Swapping side chains on a helical minibinder for the flagellar protein FliS

The target is FliS, a bacterial flagellar protein, and its sequence, as modelled, is: MQNYTTLNNRRPNMNPYLVKDILEATQQQLVIKLYDLAIVSCKKHELRKTNNAIQALIDALNFEEENASQIATGLFKLYKYCQDQMRNSNYPIVVRILSELRESWVSVFNNN
The binder is a small three-helix protein, and its starting sequence is: SEKEAKREALEAELEAVVDAGGDVNEVVEDYIRKADDDDDDDFDAVLDLIVALIKLLRRRRRAQ

The predicted pose of the binder on its target:
């Protein structure tokens, strides 16, 4: 049985390209990265990580802009629903909702 | 809470560095490096960073 050691002694889950991507990202790309983090952790059935990533989406909502506040309220309710579904182990519905929202934002960002 | 205060301190440090023309990359890398060795803490640190950067970029866009 062979032992292994990472080459740079860093944690194996820390992706150096993720850090670089975050530093170079626009605001819109950062929102997409939050969705991707939540979706990946949800597919792994990781309750704490998923609900923390969804909480980050909630924390990033913009209620201060007049045109955005109505959408932000709807998203808040949908994110809270997803967190509740995670607590009931209903992972597929959460993946579906987050993936559809992600694609909707990608479409919006590409048209602007 | 302690996590919320840590995130707010990150946002303030990032804003100060941008205003001084400094290197944001070093602040970000230090924040990630100082996270505990637990995989869960690294994940949370990345979330904190992303939220702080979104809020920083949004605030600076509004100031234009």
């Amino acid at each position: 049985m062979q032992n292994y050691t990472t080459l740079n002694n860093r944690r194996p889950n820390m992706n150096p390209y993720l850090v670089k991507d975050i530093l170079e990202a626009t605001q819109q790309q950062l929102v997409i990265k939050l969705y991707d983090l939540a979706i990946v952790s949800c597919k792994k059935h990781e309750l704490r990580k998923t609900n923390n990533a969804i909480q980050a989406l909630i924390d990033a909502l913009n209620f201060e802009e007049e045109n955005a506040s109505q959408i932000a309220t709807g998203l808040f309710k949908l994110y809270k629903y997803c967190q509740d579904q995670m607590r009931n182990s209903n992972y597929p519905i959460v993946v579906r909702i987050l993936s559809e929202l992600r694609e909707s934002w990608v479409s919006v960002f590409n048209n602007n | 809470s302690e996590k919320e205060a840590k995130r707010e301190a990150l946002e303030a440090e990032l804003e100060a560095v941008v205003d001084a023309g400094g290197d944001v990359n070093e602040v970000v890398e230090d924040y990630i490096r100082k996270a505990d060795d637990d995989d869960d803490d690294d994940f949370d640190a990345v979330l904190d960073l992303i939220v702080a950067l979104i809020k920083l970029l949004r605030r600076r866009r509004r100031a234009q």
Every structure and every binding outcome described here came from a computer model's reasonable guesswork, and none of it was measured at the bench.

The first mutant carried three swaps: N25→V and E29→D on the binder's second helix, and R61→A near the end of its third. Binding to the target was predicted to rise, so all three swaps were carried forward. N25 had sat against the target's L23; V25 lay against Q29 instead. E29 had no steady partner, whereas D29 paired with K33, and A61 settled on L23. The binder also shifted in its pose, losing a salt bridge from R7 to the target's D59. The new pairing of opposite charges at D29 probably helped, but the three effects can't be separated.

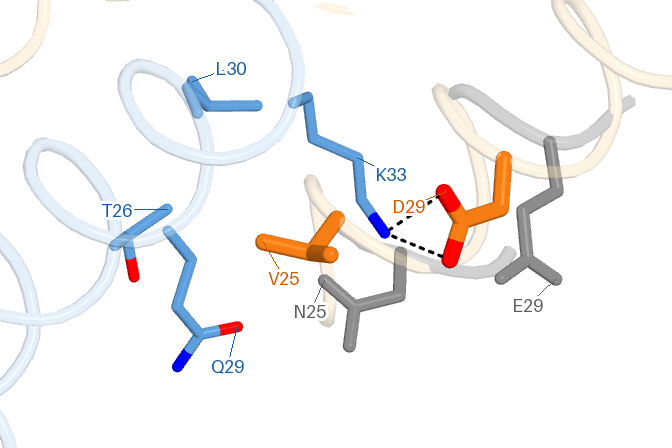
N25→V and E29→D on the binder, with the old side chains in gray, the new ones in orange and the target's T26, Q29, L30 and K33 in blue. Throughout, dashed lines are the polar contacts of just the one model drawn; only those that persist from model to model count as bonds in the text.

The next mutant combined D40→A and D44→N, both early in helix 3, with Q64→L in the binder's tail. It was predicted to keep its affinity, and the reference stayed put. D40 and D44 had each formed a salt bridge with the target's R48, and both bridges vanished, though N44 kept a hydrogen bond to N52. L64 rested on V19 and K20 just as Q64 had. The acids' pairing with R48 seems to have been worth little, perhaps because it lies in reach of water.

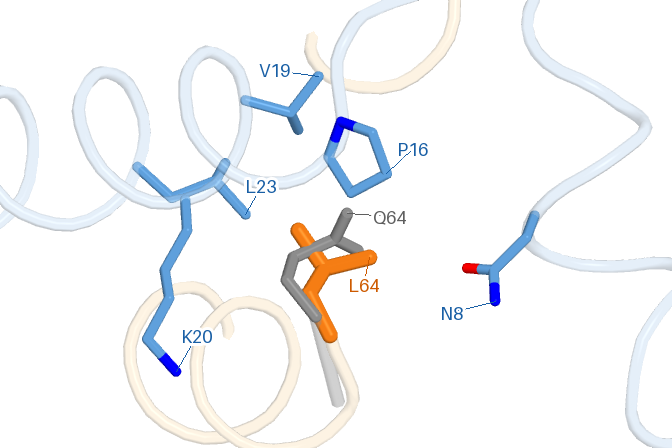
Q64→L in the binder's tail, beside the target's N8, P16, V19, K20 and L23.

Then came F43→P, A61→P and R62→M, all on helix 3. The interface of this variant was predicted to bind far worse, and the reference was retained. F43 had lain against the target's L37 and K49, and P43 touched nothing steadily. P61 let go of L23, and M62 gave up a salt bridge with E64 to rest on K20. Proline can't supply the usual backbone hydrogen bond within a helix, so the two prolines are likely culprits, though the trial doesn't say which mattered more.

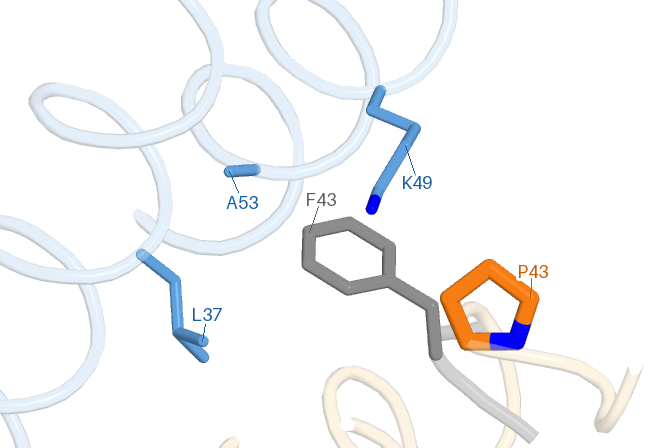
F43→P on the binder's third helix, beside the target's L37, K49 and A53.

Another mutant took L47→N and R58→L on helix 3, plus Q64→W in the tail. It was predicted to be a far weaker binder than the reference, and it was dropped. L47 had nestled against the target's N52, A53 and A56. R58 had reached Q27 and N62 and hydrogen-bonded to the backbone of A60. The model settled on no reliable placement for the variant, so its new contacts can't be read. A polar asparagine in place of a greasy leucine is a plausible cause, but the loss of R58's charge is another.

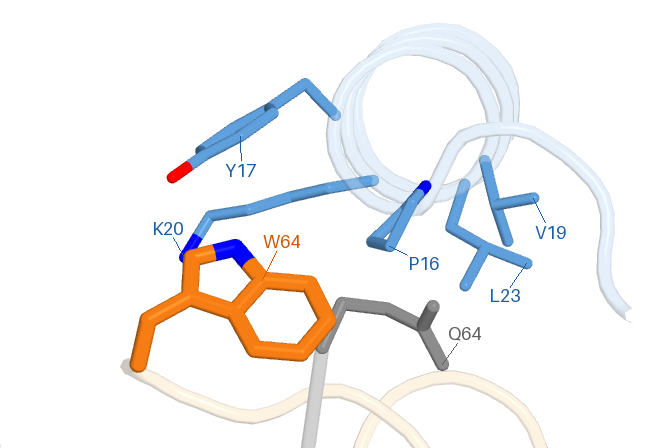
Q64→W in the binder's tail, beside the target's P16, Y17, V19, K20 and L23.

Position 47 came up again in the next mutant, with L47→K, L57→I and R58→A, all on helix 3. This variant was likely to bind the target far less avidly than the reference, which therefore stood. L47 had the same neighbors as before, and L57 had covered T26 and Q27. Again the placement was too uncertain to show what replaced them. A charged lysine is costly to bury against a surface like A53 and A56, which may explain part of the predicted loss.

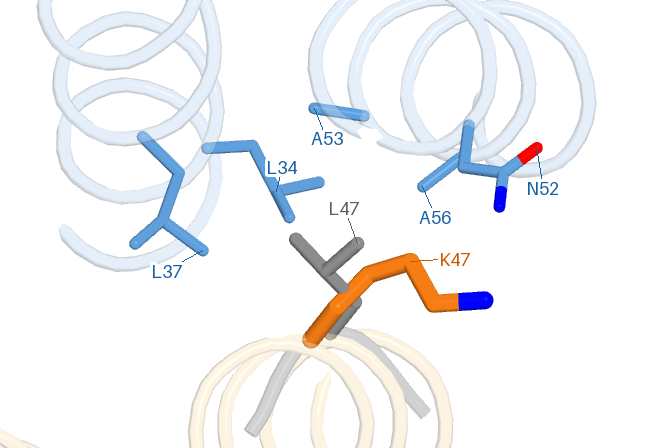
L47→K on the binder's third helix, beside the target's L34, L37, N52, A53 and A56.

Three swaps followed: V25→N on helix 2, with R60→K and A61→R near the end of helix 3. The expected outcome for binding was no change, and the reference remained as it was. N25 hydrogen-bonded to the target's Q29 and also touched K33. K60 grazed L23 much as R60 had. R61 gained a good deal, lying across K20, L23 and E24 and forming salt bridges with E24 and E65. Long, charged side chains on a surface often pay for their new contacts with lost freedom, which could be why the prediction stayed level.

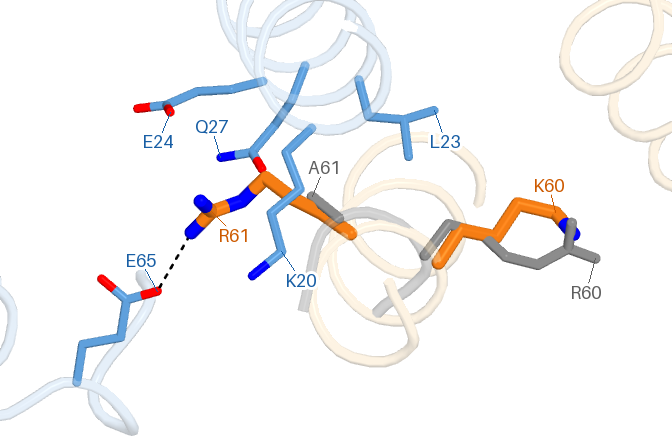
R60→K and A61→R on the binder's third helix, beside the target's K20, L23, E24, Q27 and E65.

The next mutant held D29→E on helix 2, with D44→E and R62→K on helix 3. Its binding was predicted to drop, and the swaps weren't kept. E29 still paired with the target's K33, and K62 still paired with E64. E44 kept the hydrogen bond to N52 but lost the salt bridge with R48. That bridge had already gone missing without a predicted penalty in the D44→N mutant, so the listed contacts don't really account for the decline.

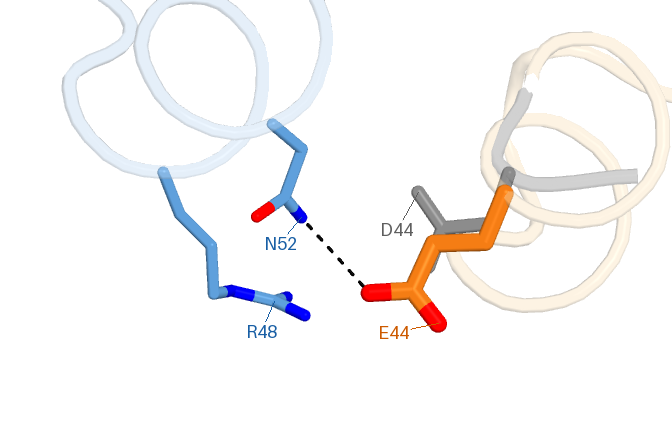
D44→E on the binder's third helix, beside the target's R48 and N52.

D44→E returned in the following mutant, now with K55→I and A61→R, all on helix 3. This variant was predicted to hold its affinity, neither better nor worse than the reference, which stayed in place. E44 again kept N52 and lost R48. I55 gave up a hydrogen bond to the backbone of the target's D59, while R61 again bridged to E24 and E65. With the same glutamate at 44 and a level prediction, D44→E alone is unlikely to explain the previous drop.

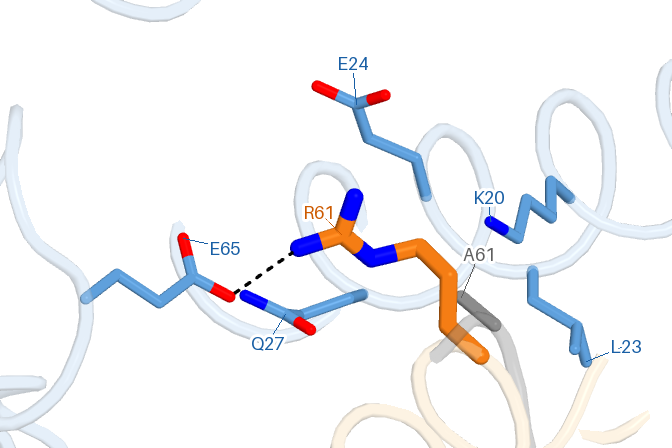
A61→R on the binder's third helix, beside the target's K20, L23, E24, Q27 and E65.

The next trio was V24→A on helix 2, with D44→L and L49→T on helix 3. For this variant the interface was predicted to bind better, and it became the new reference. A24 rested on the target's T26, which V24 had only grazed. L44 traded the salt bridge with R48 and the hydrogen bond to N52 for simple packing on N52. Position 49 met nothing before or after. A greasy side chain at 44 may avoid the cost of stripping water from a charge, but the gain belongs to the trio.

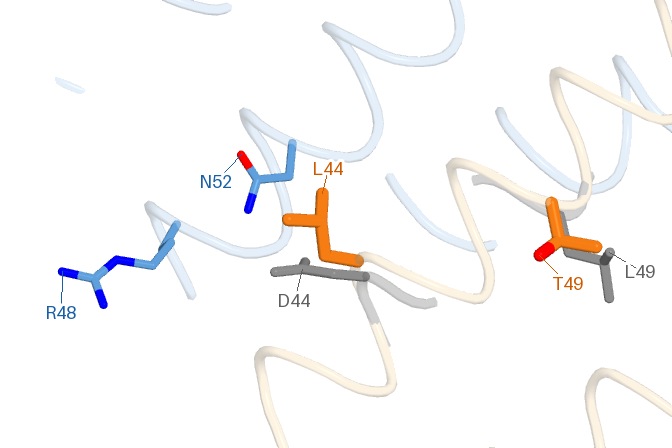
D44→L and L49→T on the binder's third helix, beside the target's R48 and N52.

From that reference, a mutant took A24→S on helix 2, with V51→I and R62→L on helix 3. It was predicted to be a much weaker binder than the reference, so it went no further. S24 only brushed T26. I51 kept A56 and D59 and added A60, so the bulkier side chain lost no contact. R62 had formed a salt bridge with the target's E65, and L62 found no steady partner. Leucine can't answer a negative charge, which is one likely reason for the fall.

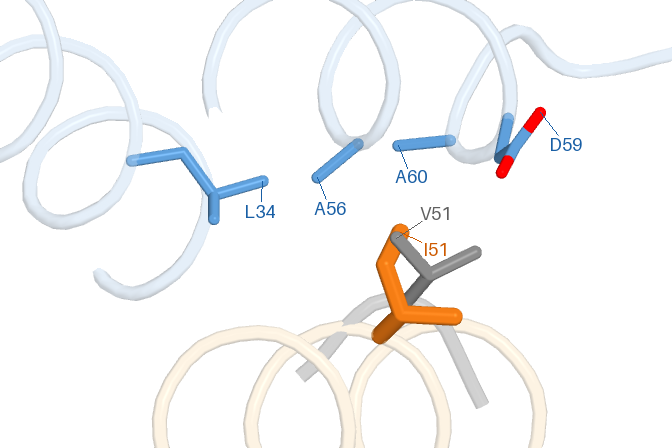
V51→I on the binder's third helix, beside the target's L34, A56, D59 and A60.

The next mutant changed three helix 3 residues: I50→V, V51→L and R58→F. It was likely to bind far less avidly than the reference, and was set aside. I50 had packed against the target's L34, and V51 against A56 and D59. R58 had hydrogen-bonded to Q27 and to the backbone of A60 while lying on N62. The variant had no dependable placement, so the replacements can't be judged by contact. Phenylalanine can't make the hydrogen bonds arginine made, and that probably hurt.

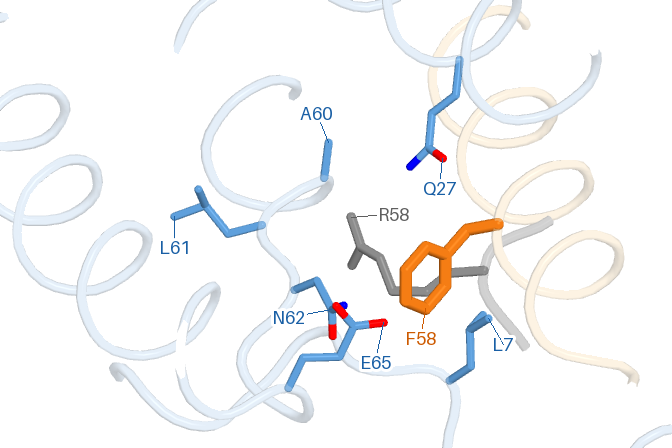
R58→F on the binder's third helix, beside the target's L7, Q27, A60, L61, N62 and E65.

Next came A24→L on helix 2, with L57→M and R60→E on helix 3. The predicted outcome for binding was a steep decline, and the reference was unchanged. On paper the contacts looked healthy: L24 stayed on T26, M57 kept T26 and Q27 and added L23, and E60 touched L7 as well as L23. Nearby, V18 and Q64 came away from L23. Glutamate reversed the charge at 60, close to acids on the target, which may have counted against it.

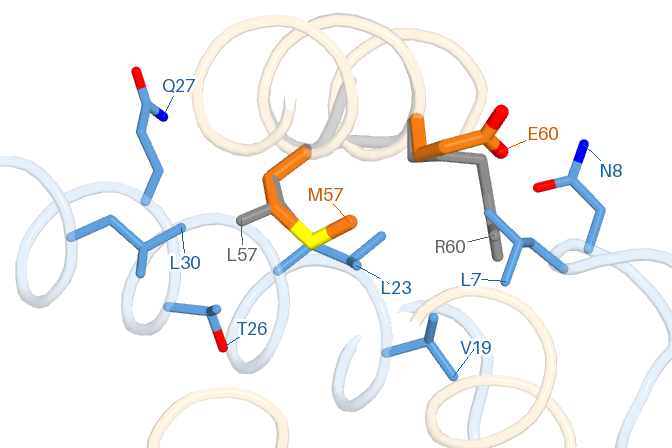
L57→M and R60→E on the binder's third helix, beside the target's L7, N8, V19, L23, T26, Q27 and L30.

Another helix 3 trio was F43→M, L47→V and K55→R. Binding was predicted to drop sharply, and the reference held. F43 had covered the target's L37 and K49, L47 had covered N52, A53 and A56, and K55 had hardly met D59. The model gave no trustworthy placement for the variant. Valine is smaller than leucine and methionine lacks an aromatic ring, so both swaps may have left these surfaces less well filled.

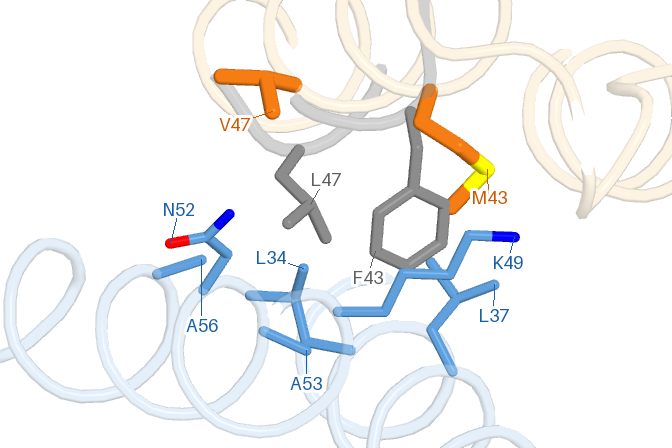
F43→M and L47→V on the binder's third helix, beside the target's L34, L37, K49, N52, A53 and A56.

The following mutant put three starting residues back: A24→V and V25→N on helix 2, and L44→D on helix 3. It was predicted to lose affinity, and the reference stayed. V24 still sat on T26, and N25 kept Q29, with a hydrogen bond, but left T26. D44 regained both its salt bridge with R48 and its hydrogen bond to N52. Extra polar contacts evidently didn't rescue the prediction, perhaps because charged and polar groups must shed water to make them.

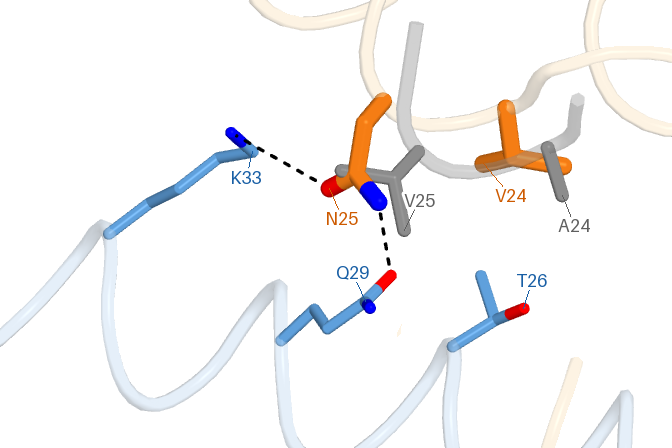
A24→V and V25→N on the binder's second helix, beside the target's T26, Q29 and K33.

Then helix 3 took L57→F, R58→K and R62→A. For this variant, the interface was predicted to bind far worse, and nothing was carried over. F57 actually widened its reach, touching L23 and L30 besides T26 and Q27. K58, however, kept only Q27, losing the hydrogen bonds and N62, and A62 lost its salt bridge with E65. Lysine keeps arginine's charge but has fewer groups for hydrogen bonding, so the losses at 58 and 62 plausibly outweighed the gain at 57.

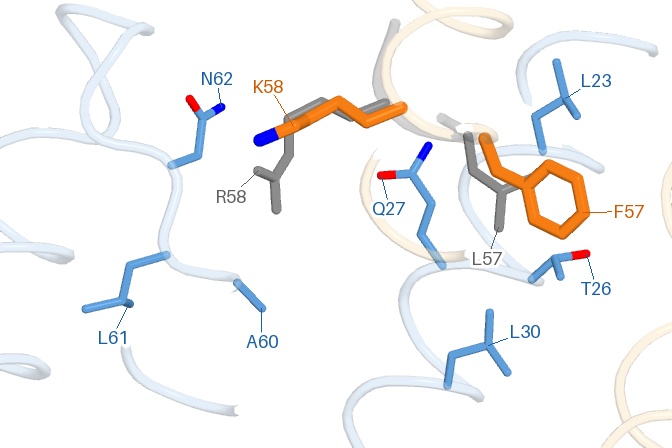
L57→F and R58→K on the binder's third helix, beside the target's L23, T26, Q27, L30, A60, L61 and N62.

The next mutant joined A24→S on helix 2 to L53→I and K55→L on helix 3. It was predicted to be a far weaker binder than the reference, which survived again. S24 gained a hydrogen bond to T26, I53 stayed on L30, and L55 grazed D59 just as K55 had. Away from the swaps, A61's backbone lost its hydrogen bond to K20, and Q64 left L23. Those small losses hardly explain so large a predicted fall.

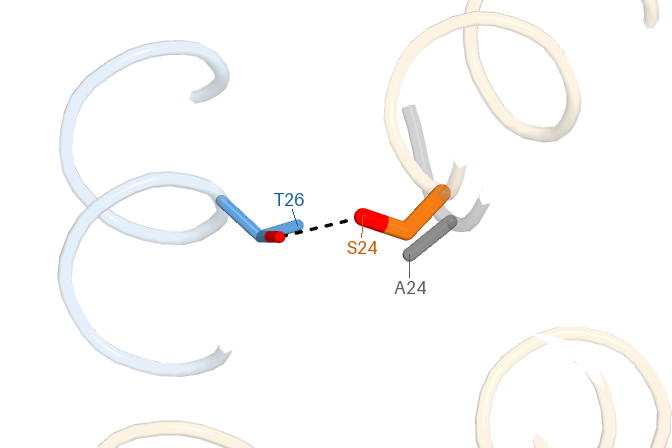
A24→S on the binder's second helix, beside the target's T26.

One more mutant brought E8→A on helix 1, with A52→I and R60→K on helix 3. It was likely to bind the target more avidly than the reference, and its swaps were adopted. Positions 8 and 52 met nothing on the target before or after, and K60 lay on L23 as R60 had. Elsewhere V28 gained K33, while V18 left L23 and I32 left K33. The contacts don't explain the predicted gain; any help from positions 8 and 52 would have to be indirect.

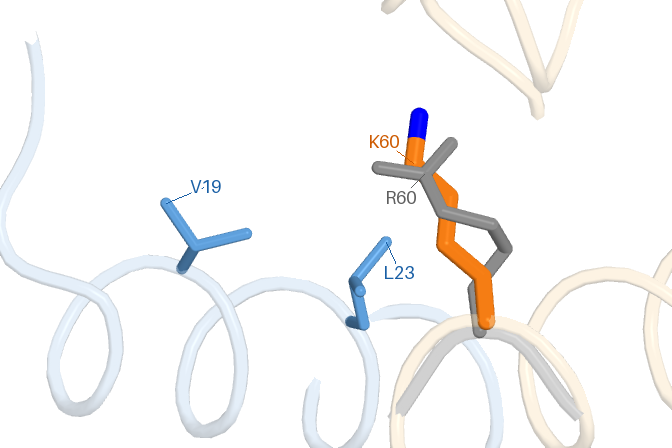
R60→K on the binder's third helix, beside the target's V19 and L23.

That was the last mutant, and it is the overall best, predicted to bind far better than the starting design. Its sequence is: SEKEAKRAALEAELEAVVDAGGDAVEVVDDYIRKADDDDDDDFLAVLDTIVILIKLLRRKARAQ

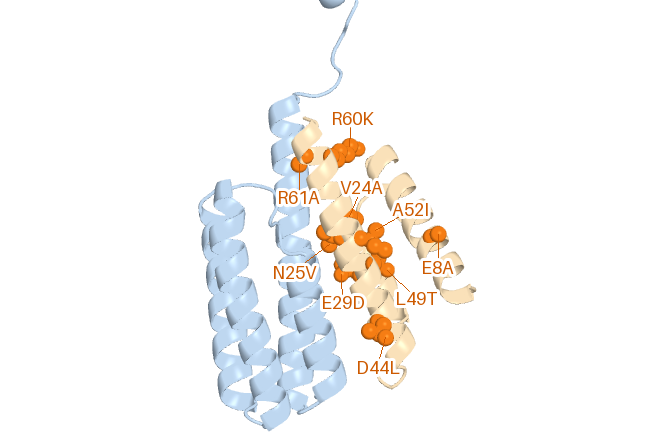
The whole final complex, with the target in pale blue, the binder in pale orange and the side chains that differ from the start as orange spheres.

So what does this target want from a binder? The predictions favor a greasy face on helix 3. F43 covers L37 and K49, L47 fills the surface of N52, A53 and A56, and I50, V51, I54 and L57 continue that face toward L30, L34 and A60. Every mutant that altered 43, 47 or 57 was predicted to fall far behind, so the safest course is to keep an aromatic at 43 and leucines at 47 and 57, though no swap there was tried alone.

At the far end of helix 3, the predictions favor arginine at 58, where it reaches Q27, N62 and the backbone of A60; leucine, alanine, phenylalanine and lysine all appeared in mutants with large predicted losses. A positive charge at 62 suits the target's E64 and E65. Position 60 tolerates arginine or lysine, while the one mutant with glutamate there fared badly. Position 61 accepts alanine or arginine.

On helix 2, an acid at 29 suits K33, and a small alanine at 24 looks best, since mutants with serine, valine or leucine in its place were all predicted to do worse. Position 44 doesn't need its acid, and leucine sat there in the best design. What to avoid, on these predictions, is proline within helix 3, polar or charged groups at 47, and trust in a new polar contact as proof of tighter binding. Because swaps always came in threes, each of these lessons is a lead to test one change at a time.